The target is a HicB family protein from Bacillota, and the sequence used may be a single domain of it. The site spans helix, strand and loop, and mixes hydrophobic side chains with charged ones. The binder is a nanobody (VHH) of 113 residues.

Target sequence: MKLSYYAVFQYDSDGICISFPDVPPALTCADNEPDGMKYAEEALELALHGMPVDEVPQASSAGQIAVSENQKLFLITAQLEERNGKLFGKNVVEL

Starting binder sequence: QVQLVESGGGLVQPGRSLRLSCAASGYSFPFPYMAWYRQAPGKQRELVASIFFTGDTKYADSVKGRFTISRDNGKNTVYLQMNSLKPEDTAVYYCNVNRPYYWGQGTQVTVSS

Predicted complex (target, then binder):
């Protein structure tokens, strides 16, 4: 199943800090936008892995998320399976 | 809240090795991104090395080939193996999981003859 949430990319002199207003544990950083898109998807998958499906946060729309200068929103989609009522991230399970 | 505790710093002679550890707590799952930064007196904090939960790593040019970052996802712990230490590696080393939010208190590394 595909789950999509907006990520806030915050740009500063050291790079990009990435957070998800609807998924607080999904936190990461990147040096550029292409890496940021990849790392944001990985962070989202990791934060959702093992979560009961009935606890999955409702996604906010872009209009519901306030952004400051030096911030951009990107819609990030993670692909997870549902197993026994919980989310399962394929790329998380290797350890 | 997230807590980060660095350890393993100390005073060493040039050419020796140290291993830093940072244990993260406050969440029950591995952080996607973990990093080591350092700050020498009068200088800005700089990235030393970073590692993702998938094992992907990045290093500052000044430490490439000498330092190795690794992590134990089961313990939510990140390590920095520092070999062939030089006086210019002297700094407070900080653990980080997302640059503006969660920083440790730092551990002092001093390389001096």
């Amino acid at each position: 199943m595909k789950l999509s949430y907006y990520a806030v990319f915050q740009y500063d002199s050291d790079g990009i800090c990435i957070s998800f207003p609807d998924v607080p544990p999904a936190l990461t950083c990147a040096d550029n936008e292409p890496d940021g898109m990849k790392y944001a998807e990985e962070a989202l998958e990791l934060a959702l892995h093992g979560m009961p499906v009935d606890e999955v946060p409702q996604a906010s729309s872009a209009g519901q998320i306030a952004v400051s200068e030096n911030q951009k929103l990107f819609l990030i989609t993670a692909q997870l399976e549902e197993r026994n009522g919980k989310l399962f991230g394929k790329n998380v399970v290797e350890l | 809240q997230v807590q980060l505790v660095e350890s393993g710093g100390g005073l060493v002679q040039p050419g020796r090795s140290l291993r830093l550890s940072c244990a993260a707590s406050g969440y029950s799952f591995p952080f996607p991104y973990m990093a080591w930064y350092r700050q020498a007196p009068g200088k800005q904090r700089e990235l030393v090395a970073s590692i993702f939960f998938t094992g992907d790593t990045k290093y500052a040019d000044s430490v490439k080939g000498r330092f190795t970052i690794s992590r134990d996802n089961g313990k939510n712990t990140v390590y920095l193996q520092m070999n062939s230490l030089k006086p210019e590696d002297t700094a407070v080393y900080y653990c980080n999981v997302n640059r503006p939010y969660y920083w440790g208190q730092g551990t002092q590394v001093t390389v001096s003859s």

Residues are numbered sequentially along each chain, not by an antibody scheme. Every structure and every effect on binding is computed rather than measured, and reflects how a structure prediction model rates the interface. Each trial is built on and compared with the parent sequence, the best design up to that point. The starting design, for which the model finds no reliable binding position, is the first parent sequence.

Trial 1 substitutes Y27M in CDR1, and the prediction is essentially unchanged. The binder cannot be placed with confidence with either the aromatic ring or the flexible methionine, so there are no contacts to compare. The substitution is not kept.

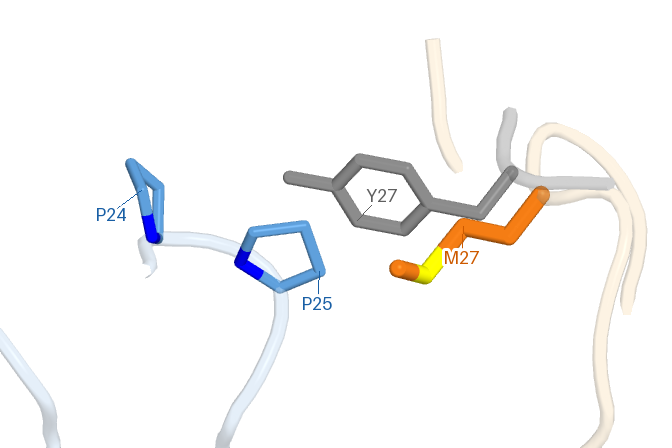
Y27M beside target P24 and P25, with the old side chain in gray, the new one in orange and target residues in blue. In every panel, a dashed line is a polar contact in that particular model; the description keeps to bonds found in a majority of the models.

Trial 2 makes F52Y in CDR2 and comes out far ahead in the prediction. A defined pose emerges, in which binder Y52 lies against target C29 and Y39 and hydrogen bonds to the backbone of C29. The only chemical addition is a hydroxyl, which probably fixes the ring at a specific point on the target strand. This design becomes the parent sequence.

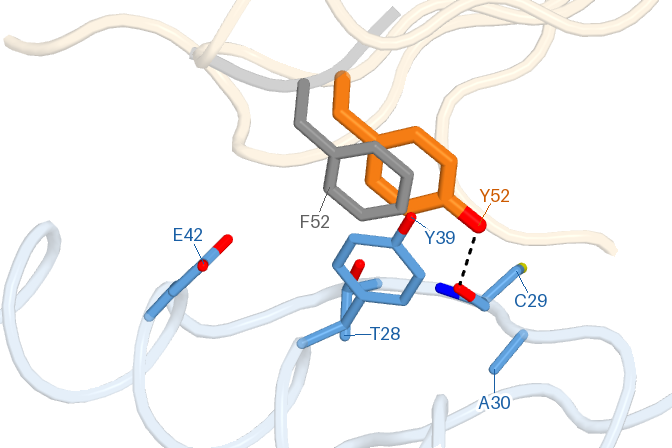
F52Y with target T28, C29, A30, Y39 and E42.

In trial 3, the CDR2 substitution T54G gives a poorer predicted binder. Threonine only grazes target E42, whereas glycine hydrogen bonds to it through the backbone. Binder D56 also gains contact with target Y39. In CDR3, however, binder R99 trades its salt bridge with target D12 for a hydrogen bond to the backbone of target I16, and binder N98 loses its bond to the backbone of target I18. These losses may outweigh the gains, and the parent sequence stays.

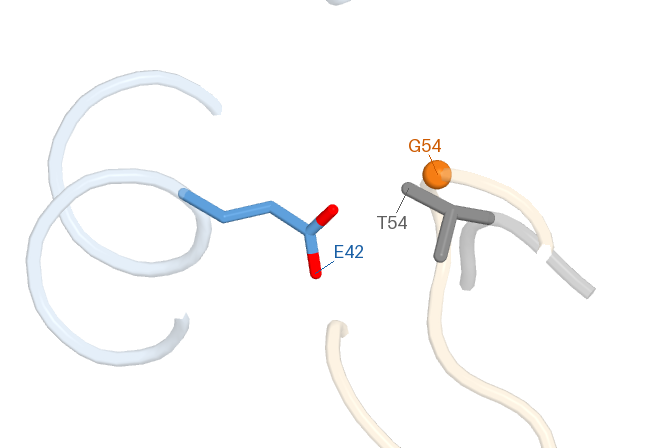
T54G with target E42.

Trial 4 combines F53Y and T54G in CDR2 with R99G in CDR3, and comes out ahead in the prediction. Binder F53 rests on target L46 and V92, while Y53 lies against E42 and L46 and hydrogen bonds to the backbone of target N91 and V93. Binder G54 again bonds to target E42, and binder D56 again meets target Y39.

There are costs as well. Binder G99 only brushes target C29, giving up the arginine's salt bridge with D12 and its contacts with D14 and C17. Binder Y33 leaves target T28, and binder N98 loses its bonds to the backbone of target I18 and T28. The new tyrosine hydrogen bonds plausibly compensate, but no single substitution can be credited, and T54G alone was unfavorable. All three are carried forward in the new parent sequence.

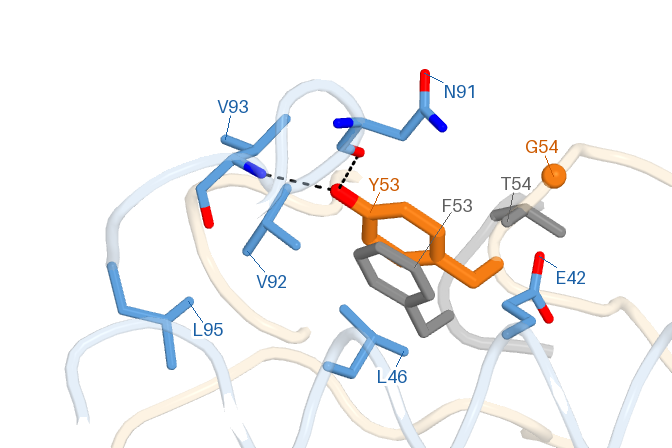
F53Y and T54G with target E42, L46, N91, V92, V93 and L95.

Trial 5 places P32F in CDR1 and falls behind in the prediction. Proline sits against target A43 and L46, and phenylalanine extends this contact to T28, Y39 and E42. Binder Y53 and G54, though, both lose their hold on target E42. The larger ring appears to spread over the helix at the expense of CDR2, and proline is retained.

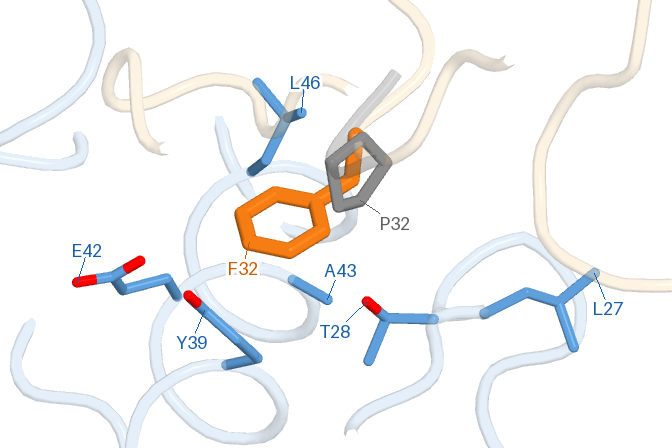
P32F with target L27, T28, Y39, E42, A43 and L46.

Trial 6, the reversion Y52F, yields a far poorer predicted binder. The ring still lies against target C29 and Y39, but the hydrogen bond to the C29 backbone is gone. Since only the hydroxyl is removed, that bond is the likely source of the tyrosine's advantage. Y52 remains.

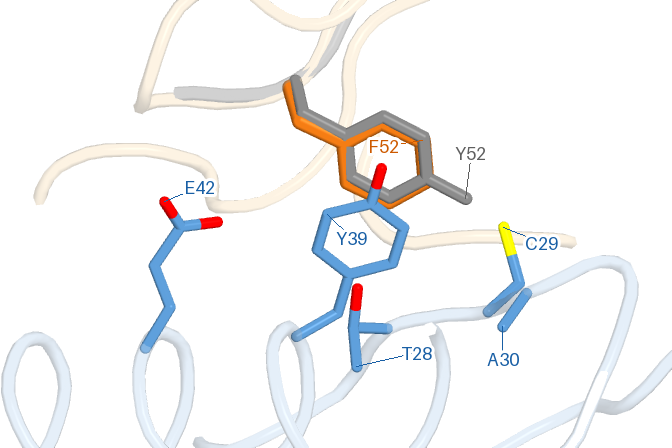
Y52F with target T28, C29, A30, Y39 and E42.

Trial 7 introduces P30I, Y53M and G99Y, one in each CDR, and comes out far behind in the prediction. Binder position 30 shifts from target L95 to L46, and binder Y99 reaches target C17. Binder M53 touches target E42, L46 and L95 but cannot reproduce the tyrosine's bonds to the N91 and V93 backbone. Binder K58 gains a salt bridge with target D35, while binder F29 leaves target A47. The missing hydrogen bonds are a plausible cause, though the substitutions are not separated here. None is kept.

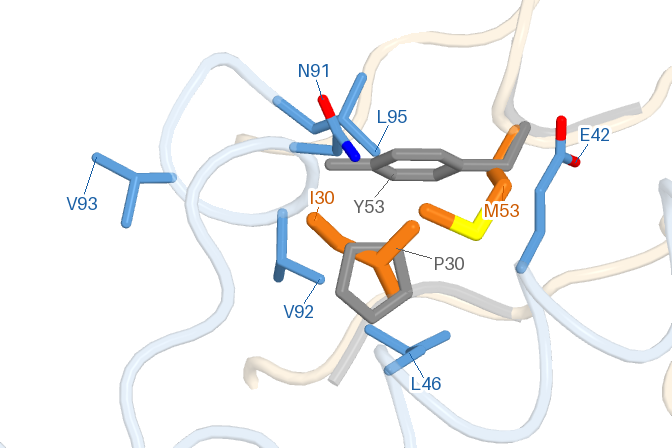
Y53M and P30I with target E42, L46, N91, V92, V93 and L95.

With P32E, Y52F and Y53E together, trial 8 is a far poorer predicted binder. The model no longer settles on a pose. Both CDR2 hydroxyls are removed, and the glutamates bring negative charge to positions that faced target A43, L46 and the acidic E42. Y52F is already very costly alone, so the share due to the charges is unknown. The parent sequence is unchanged.

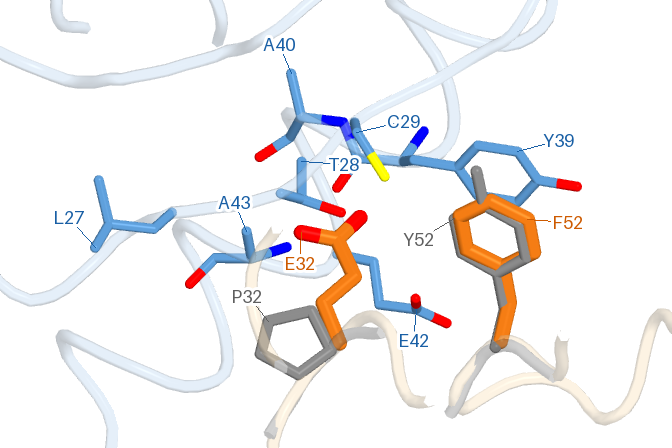
Y52F and P32E, with the variant laid onto the earlier design's pose, near target L27, T28, C29, Y39, A40, E42 and A43.

Trial 9 joins Y27V in CDR1 to G54N and D56W in CDR2, and lands far behind in the prediction. The binder adopts a different pose. Binder Y27 contacts target P25 and bonds to its backbone, whereas V27 sits by target V92. Position 54 moves from target E42 to C29. Binder D56 forms a salt bridge with target K38 and a hydrogen bond with Y39, but W56 instead bonds to D14 and lies along D14 to C17 and against C29. This broad tryptophan contact apparently does not replace the lost polar pairings, and the set is discarded.

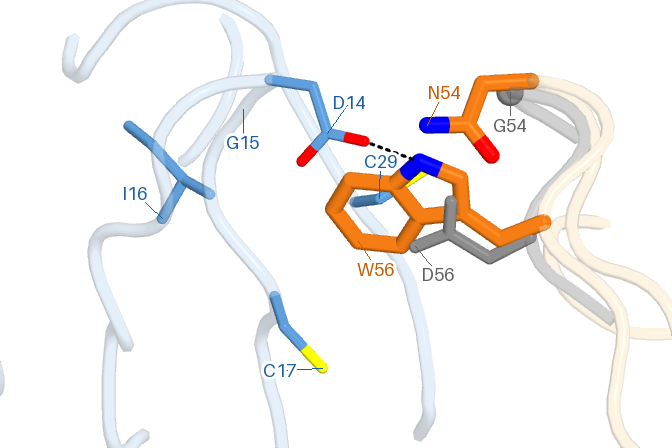
D56W and G54N, with the old binder laid onto the new pose, near target D14, G15, I16, C17 and C29.

Trial 10 makes Y33D, Y53F and D56N, and the result is a far poorer predicted binder. Again the pose changes. Binder D33 has no stable contact where the tyrosine met target C29. Binder F53 moves to C29, away from the helix and the N91 loop, and binder N56 only skims target D14. Although Y53F and D56N preserve shape, they remove a hydroxyl and a charge used in the parent sequence. Any of the three substitutions could drive the shift, and none is adopted.

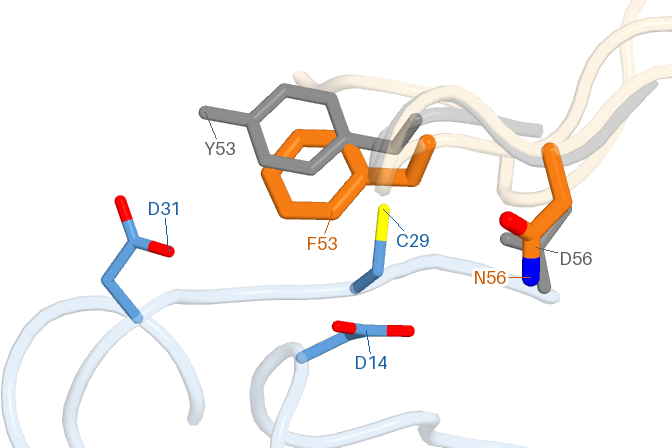
Y53F and D56N, with the old binder laid onto the new pose, near target D14, C29 and D31.

In trial 11, F29Y in CDR1 leaves the prediction about level. Binder F29 contacts target P25, L46 and A47, while Y29 keeps only P25, and binder P32 picks up target T28. The added hydroxyl finds no hydrogen bond partner on the target, which may explain why it brings no benefit here. The parent sequence keeps F29.

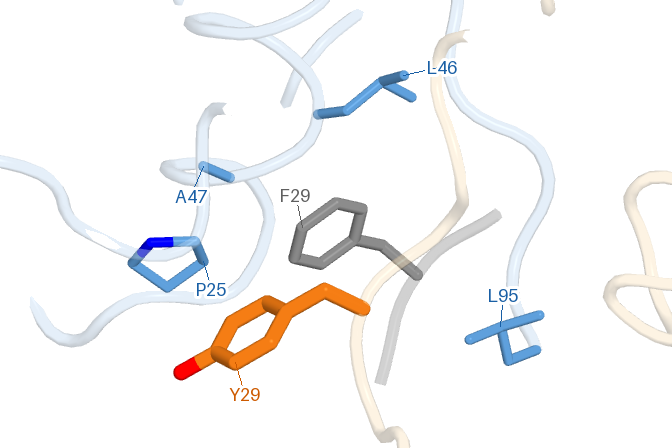
F29Y with target P25, L46, A47 and L95.

Trial 12 tests Y33R in CDR1 and comes out behind in the prediction. Both side chains lie against target C29, so the contacts do not explain the difference. A flat, neutral ring may simply suit this surface better than a flexible, charged chain. Y33 is retained.

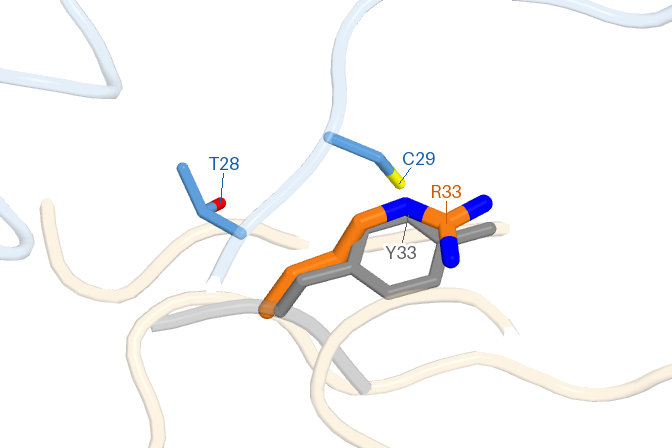
Y33R with target T28 and C29.

The CDR2 substitution K58F, in trial 13, produces a poorer predicted binder. The lysine forms a salt bridge with target D31, whereas phenylalanine makes only a glancing contact with target Y39. A charge pair is exchanged for very little hydrophobic contact, which probably accounts for the decline. K58 stays.

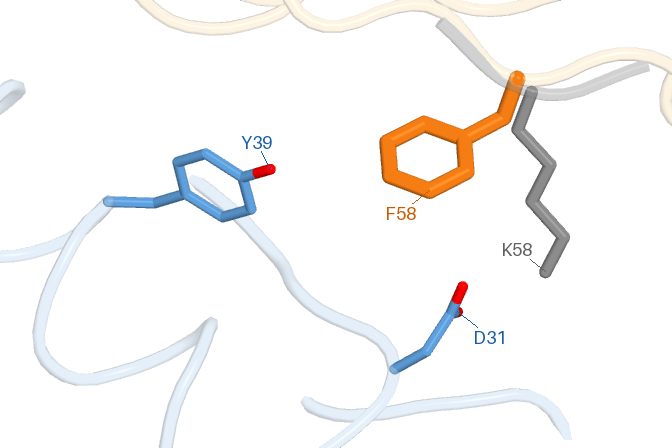
K58F with target D31 and Y39.

Trial 14 substitutes Y52I and ranks behind the parent sequence in the prediction. Isoleucine still touches target Y39 but loses both the contact with C29 and the bond to its backbone. Elsewhere, binder P32 gains target L27, binder Y33 gains target T28, and the backbone of binder Y53 bonds to target E42. These adjustments may explain why the loss is smaller than with phenylalanine. Neither replacement supplies the hydroxyl, and tyrosine is kept.

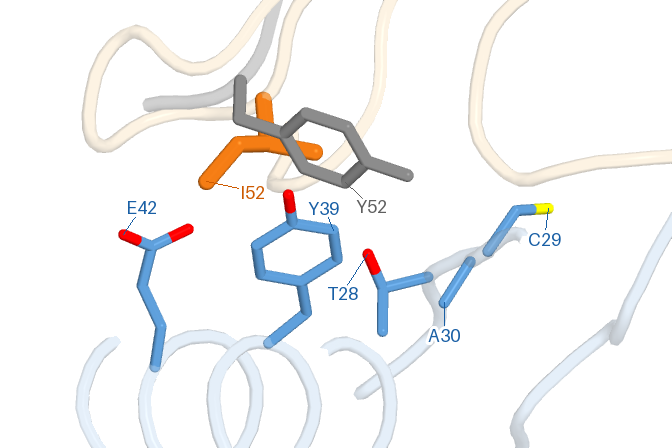
Y52I with target T28, C29, A30, Y39 and E42.

Trial 15 puts G99L into CDR3 and is a poorer predicted binder. Glycine is in marginal contact with target C29, and leucine makes no persistent contact at all. Binder P100 also loses target C17, and binder Y101 loses target L27. The leucine seems to disturb the way the loop presents these neighbors while adding nothing itself, and it is not carried forward.

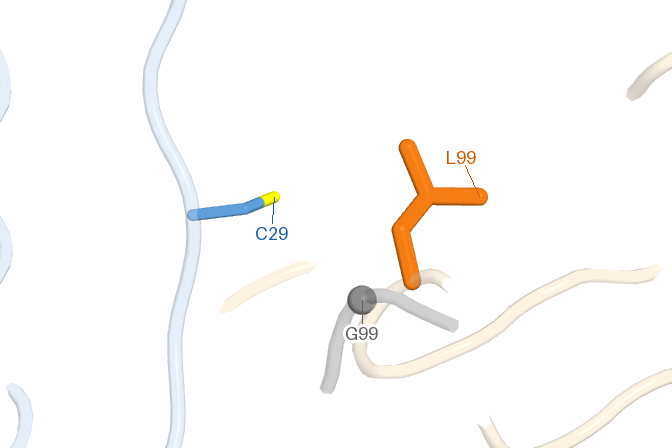
G99L with target C29.

With Y53L alone, trial 16 comes out far behind in the prediction. Leucine contacts target L46 and L95 but gives up E42 and the hydrogen bonds to the N91 and V93 backbone. Binder F29 also leaves target A47. The pattern resembles that of the design containing M53, and suggests that hydrophobic contact is not enough at this position. Y53 remains.

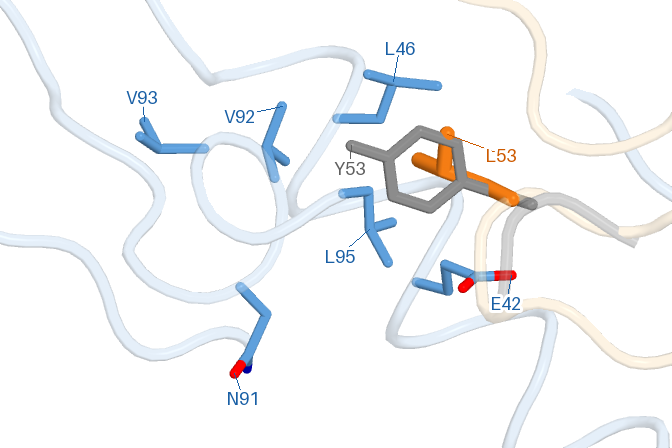
Y53L with target E42, L46, N91, V92, V93 and L95.

Trial 17 changes CDR1 with F29V, P30V and P32I, giving a poorer predicted binder. Binder V29 moves to target L27. Binder V30 takes over P25, L46 and A47 from the phenylalanine, also touches A43, and makes a backbone-to-backbone hydrogen bond with P25. Binder I32 adds target T28 and E42 to the proline's contacts, binder N73 reaches target V93, and binder N98 bonds to the backbone of target L27. Yet binder Y53 and G54 both lose target E42, as they do with P32F. Crowding from position 32 is a possible cause, though it is not isolated here. The parent sequence stands.

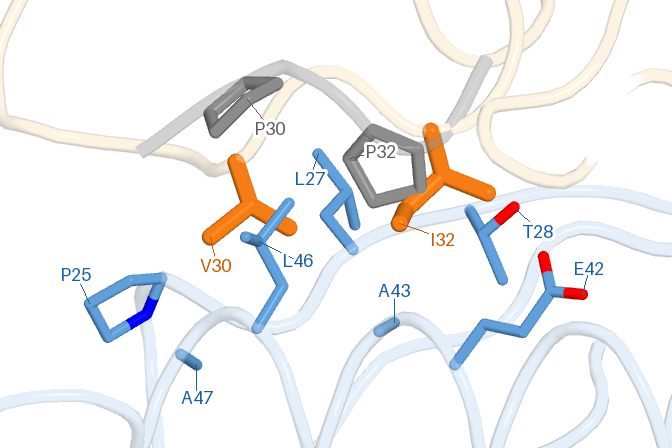
P32I and P30V with target P25, L27, T28, E42, A43, L46 and A47.

In trial 18, Y33G falls far behind in the prediction. The ring that lay against target C29 is removed, and the binder can no longer be positioned reliably. Given the smaller loss with arginine, side-chain bulk here probably supports the interface, although glycine may also loosen the loop. The substitution is not kept.

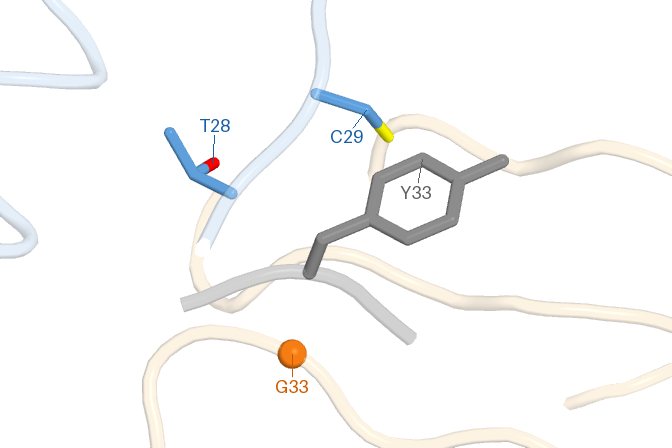
Y33G with target T28 and C29.

The best design overall is that of trial 4, which carries F52Y, F53Y, T54G and R99G. It is a far better predicted binder than the starting design, with a modelled interface of moderate confidence.

Final binder sequence: QVQLVESGGGLVQPGRSLRLSCAASGYSFPFPYMAWYRQAPGKQRELVASIYYGGDTKYADSVKGRFTISRDNGKNTVYLQMNSLKPEDTAVYYCNVNGPYYWGQGTQVTVSS

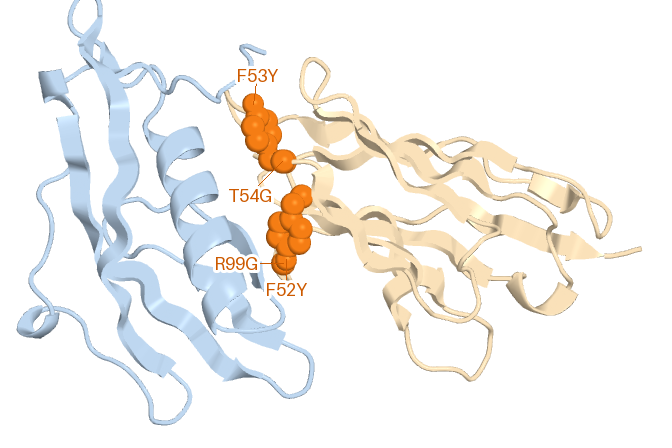
The whole final complex, with the target in pale blue, the binder in pale orange and side chains that differ from the start as orange spheres.

The predictions favor a binder whose CDR2 tyrosines combine ring contact with hydrogen bonds to the target backbone. Y52 bonds to target C29 and Y53 to target N91 and V93, and purely hydrophobic replacements fare worse at both. Nearby, the predictions favor a positive side chain at binder position 58, opposite target D31. An aspartate at 56 pairs with target K38 and Y39, though it was never changed alone. Glycine at 54 offers its backbone to target E42, but is favored only in the company of Y53 and G99.

In CDR1, the predictions favor a large neutral ring at 33 against target C29 and a compact proline at 32 against target A43 and L46. Position 29 accepts phenylalanine or tyrosine beside target P25. In CDR3, glycine at 99 is preferred to leucine and leaves binder P100 against target C17, with binder N98, Y101 and Y102 against target L27. The changes to avoid, according to the predictions, are removing either CDR2 tyrosine hydroxyl, stripping the side chain from 33, exchanging the charge at 58 for a ring, and adding bulk at 32 that costs CDR2 its contacts with target E42.